The target is methylated-DNA--[protein]-cysteine S-methyltransferase from Leucobacter: MNAAPLSWAVVDVVGHPFHAIWTPEDGAIRAGGFATEGDPGATSLMTRLEALDPELASRGLAASATAEGAVPDALRAYAAGDITAIDVLPVAQPETPFRGDVWRALREVPGGAAVTYTELAALAGRPSAVRAAASGCANNLVALVVPCHRIVRTDGGLGGFLFGTEIKEALLRHEGVLL

The starting design is a 72-residue minibinder: MSVEEQVLERLREAGRFRDRPLAILRVEDEDGRVEYVTVHRRPDGTLVAALRRRRLDLIYDPRTGEVRRVRR

The site centres on the target's C-terminal tail, G176 to L179, the loop from V152 to L158, and the helix carrying E169 and R173. The binder's first strand pairs with the tail, and its second strand meets the loop. All structures and outcomes here are computed predictions, untested by experiment. Each variant is compared with its parent, the best design so far.

## Positions 22 and 52

Binder L22, on the first strand, rests against target A114, and loop residue R52 lies against target T154 and D155. Would L22→D/R52→L be a step backward?

No, predicted binding stands about still, and the parent stays. D22 only grazes A114 and V177, while L52 keeps the arginine's contacts. Position 52 may not need a positive charge, though the two effects could cancel.

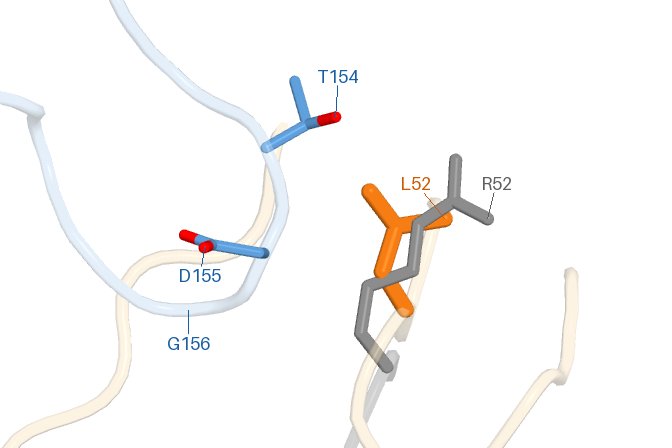
R52→L beside target T154, D155 and G156, with the old side chain gray, the new one orange and the target blue. Dashes in these pictures mark polar contacts in a single prediction; the text follows the consensus of the predictions, so the two can differ.

## Position 24

Binder I24, on the first strand, packs against target V152 and L178 and forms backbone hydrogen bonds with V177 and L179. How does I24→V change binding?

It greatly boosts predicted binding, and this variant becomes the parent. V24 keeps the same partners, so contacts alone do not explain the gain. Valine, one carbon smaller and still suited to a strand, may fit this hydrophobic spot more comfortably.

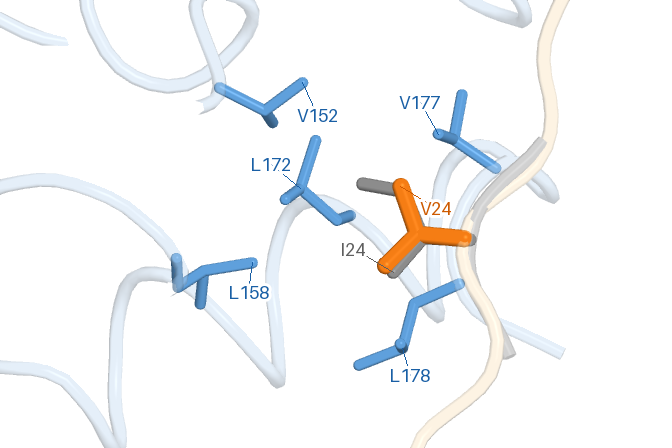
I24→V among target V152, L158, L172, V177 and L178.

## Positions 26 and 36

Binder R26, on the first strand, forms a salt bridge with target E169. Y36, on the second, packs against target G157, L158 and E169, and hydrogen-bonds to E169 and the G156 backbone. R26→K/Y36→N: keep or toss?

Toss; predicted binding is far worse, and no reliable bound pose emerges. Lysine keeps the charge but lacks arginine's broad hydrogen-bonding tip, while asparagine gives up the ring's surface and reach. Either could be responsible.

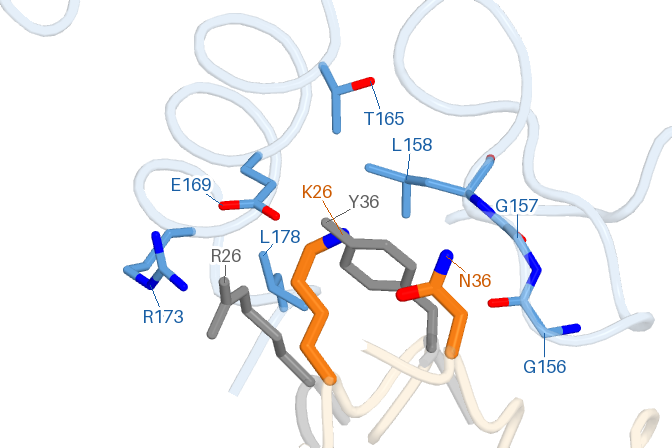
R26→K/Y36→N laid onto the parent's pose, near target G156, L158, E169 and R173.

## Position 22

In the current parent, binder L22 only brushes target A114, T116, V152 and V177. What is the verdict on L22→V?

It is predicted to be strongly detrimental, so L22 stays. The binder cannot be placed with confidence. Such light contacts do not explain so large a loss, especially as aspartate was tolerated here in an earlier pairing.

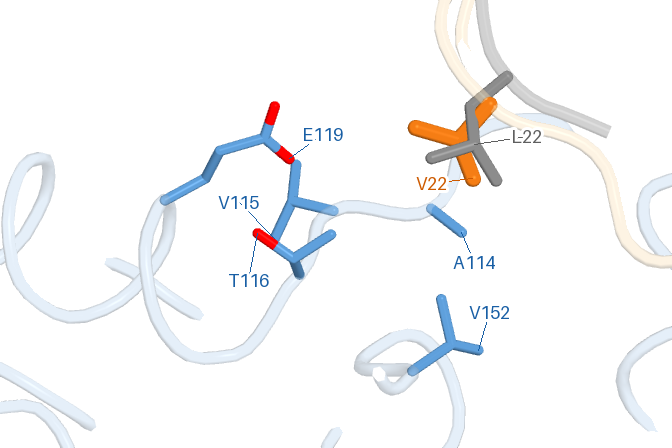
L22→V near target A114, T116 and V152.

## Position 24

Binder V24 sits against target V152 and L178, its backbone paired with the tail. Would V24→A set the binder back?

Yes, predicted binding worsens sharply, with no dependable pose, and valine stays. Alanine probably leaves too little side chain to cover these hydrophobic neighbours, and it favors strands less. With isoleucine also trailing valine, the useful size range looks narrow.

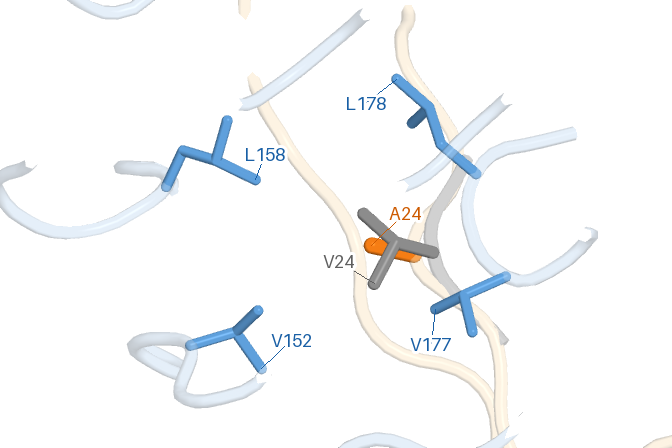
V24→A laid onto the parent's pose, among target V152, L158, V177 and L178.

## Position 26

Binder R26 pairs its positive charge with target E169. What does R26→N do to binding?

It severely erodes predicted binding and is dropped. The modelled placement becomes uncertain. Asparagine is short and neutral, so it cannot form the salt bridge, which is the likely cost.

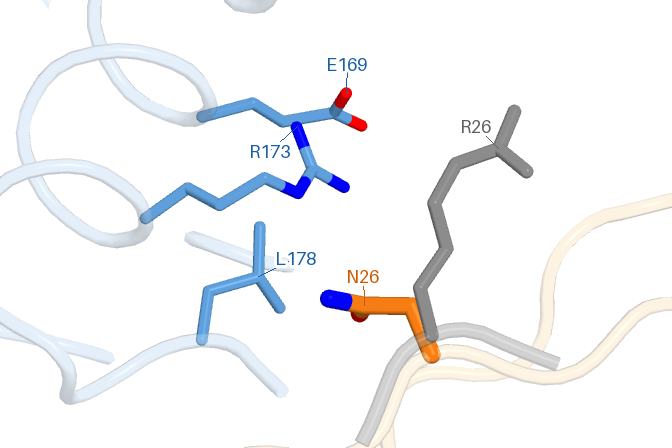
R26→N laid onto the parent's pose, near target E169, R173 and L178.

## Position 26 again

The parent still bridges to target E169 through R26. Is R26→H one to keep or to toss?

Toss; modelled binding falls steeply, again without a trustworthy pose. Histidine can hydrogen-bond, but it is shorter than arginine and mostly uncharged at neutral pH. E169 seems to call for both reach and charge.

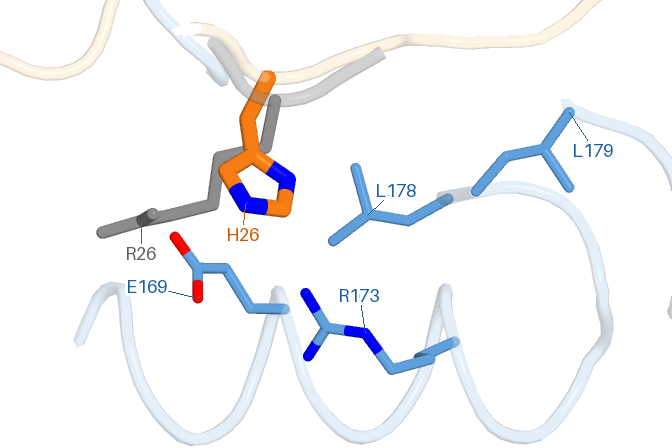
R26→H laid onto the parent's pose, near target E169, R173, L178 and L179.

## Positions 17 and 24

Binder F17, on the second helix, leans on target L179, while V24 contacts target V152 and L178. What is the verdict on F17→M/V24→N?

The pair is computed to be very detrimental, yields no convincing pose, and is discarded. Asparagine would put a polar amide among hydrophobic side chains, and methionine trades a rigid ring for a flexible chain. The earlier sensitivity of position 24 makes it a suspect, but the effects are not separated.

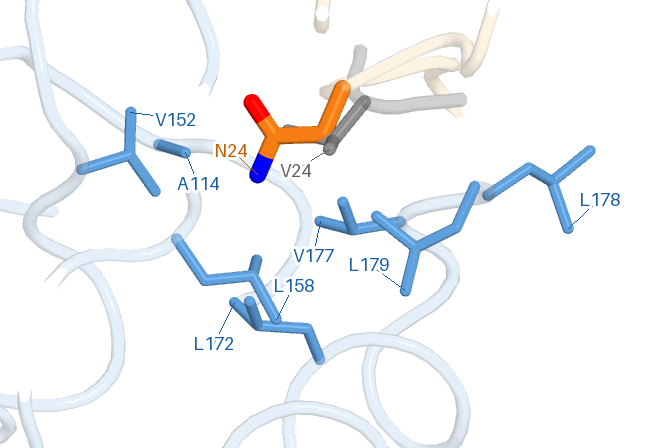
V24→N among target V152, L158, L172, V177 and L178.

## Positions 22 and 26

Binder L22 lightly touches target A114, T116, V152 and V177, and R26 holds target E169. Would L22→F/R26→M be a step backward?

Yes, a large one in the predictions, with the pose unresolved, so the parent stands. Methionine is long but uncharged, which fits the idea that length alone cannot satisfy E169. The bulkier phenylalanine may contribute too.

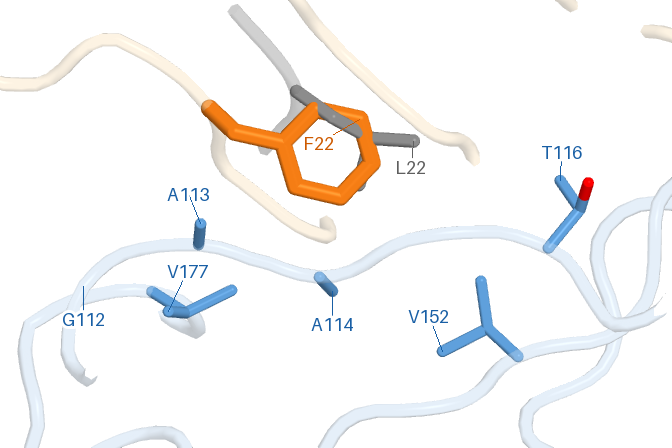
L22→F near target A114, T116, V152 and V177.

## Position 22

Binder L22 still makes only glancing contact around target A114 and T116. How does L22→K change binding?

It erodes predicted binding badly and is not kept. K22 does form a salt bridge with target E119, but binder R26 now lies near the like charge of target R173. That repulsion may contribute, though the contacts do not settle the cause. A new salt bridge is no guarantee of a better design.

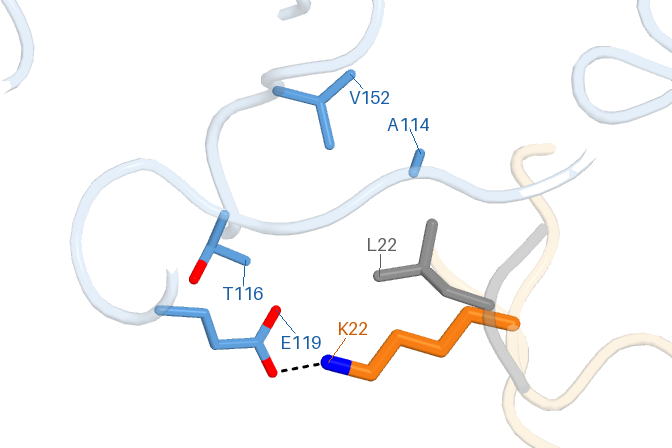
L22→K near target A114, T116, E119 and V152.

## Positions 35 and 53

Binder E35, on the second strand, and R53, in a loop, both pack against target G156, and R53 also hydrogen-bonds to its backbone. E35→A/R53→T: keep or toss?

Toss; predicted binding drops heavily, and no pose is well supported. Glycine leaves its backbone exposed, and these shorter side chains may no longer reach it. The loss cannot be assigned to either alone.

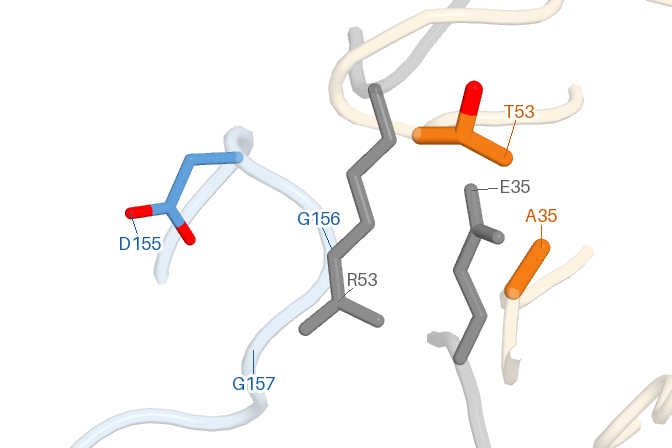
E35→A/R53→T laid onto the parent's pose, beside target D155, G156 and G157.

## Positions 23 and 40

Binder A23, on the first strand, touches target L179, while H40, on the second, has no lasting contact with the target. What is the verdict on A23→T/H40→R?

The pair is predicted to be beneficial and becomes the new parent. T23 stays against L179, and R40 forms a salt bridge with target E119. Binder R26 gains a backbone hydrogen bond with L179, although it also sits near target R173. Threonine's preference for strands and the new charge pair could both help; neither is tested alone.

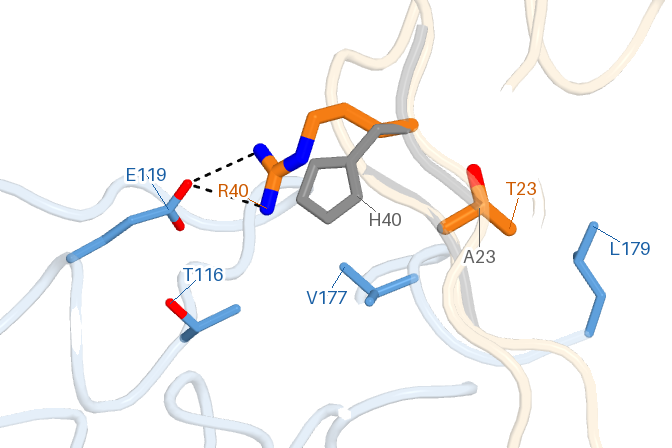
A23→T/H40→R near target T116, E119, V177 and L179.

## Positions 20 and 52

In the binder's loops, R20 packs against target G176 and hydrogen-bonds to its backbone, and R52 rests on target T154 and D155. Would R20→K/R52→A be a step backward?

No, it is a predicted step forward, and both substitutions carry on. K20 still touches G176 without the hydrogen bond, and A52 retains only D155. The thinner contacts do not explain the gain, but they suggest that neither arginine is essential.

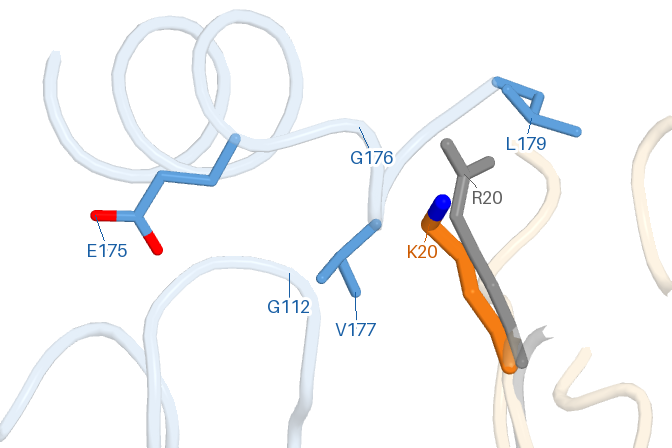
R20→K near target E175, G176, V177 and L179.

## Position 53

Binder R53 lies against target G156 and hydrogen-bonds to its backbone. What does R53→E do to binding?

It erodes predicted binding, so arginine stays. E53 makes no stable contact with the target. Glutamate cannot donate a hydrogen bond to a backbone carbonyl, and nearby target D155 may repel it.

The interface also shifts. Binder L22, Y36 and T38 pick up target V152, T165 and G156 respectively, while binder F17, K20 and V24 lose target L179, G176 and V152.

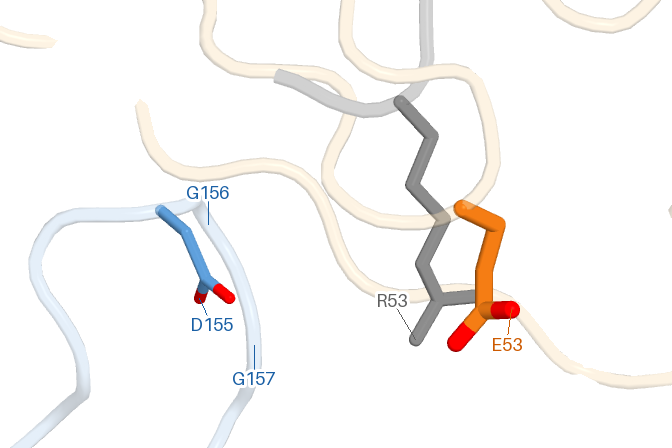
R53→E beside target D155, G156 and G157.

## Position 69

Binder R69, on the fifth strand, has no persistent contact with the target. Is R69→E one to keep or to toss?

Toss; predicted binding worsens. E69 also stays clear of the target, while binder L22 settles against target A114 and V115. These contacts do not explain the decline, which may come indirectly from the binder's altered charge or fold.

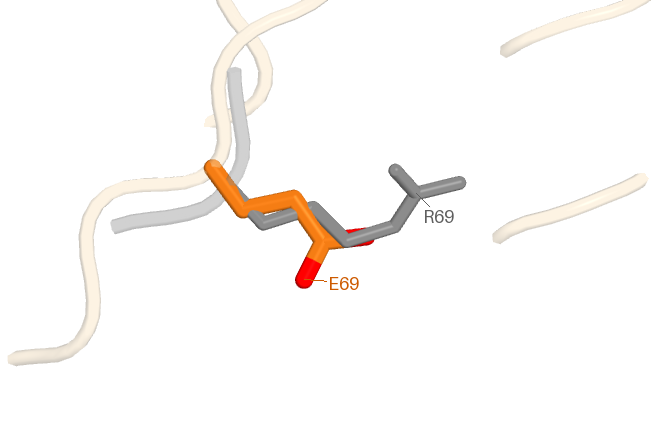
R69→E, with no target residue close enough to be drawn.

## What does this target want from a binder?

The best design carries R20→K/A23→T/I24→V/H40→R/R52→A. Its interface is modelled with confidence, and it is predicted to bind far better than the starting design.

Its sequence is: MSVEEQVLERLREAGRFRDKPLTVLRVEDEDGRVEYVTVRRRPDGTLVAALARRRLDLIYDPRTGEVRRVRR

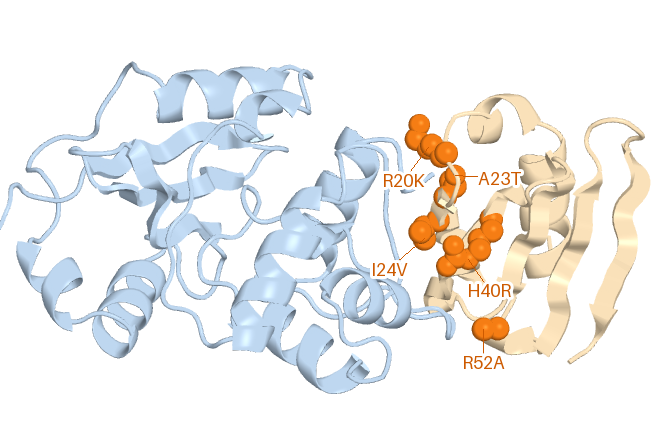
The final complex, with the target pale blue, the binder pale orange and the side chains that differ from the start as orange spheres.

The predictions favor a binder strand paired with the target's tail, with a compact, branched, hydrophobic side chain at 24 against target V152 and L178. Valine there outperforms both isoleucine and alanine. Binder R16, F17, T23 and L25 surround target L179, and R10 hydrogen-bonds to its backbone.

Around that core, they favor arginine at 26 for target E169 and at 53 for the G156 backbone. Binder Y36 spans the target's G156–L158 stretch, E169 and L178, though it is never varied alone. Arginine at 40, facing target E119, comes with threonine at 23 in a favored pair, and lysine at 20 with alanine at 52 in another.

The predictions argue against shrinking V24 or making it polar, replacing R26 with a short or neutral residue, and putting glutamate at 53 or 69. They also disfavor valine or lysine at 22, even though the leucine there makes so little contact.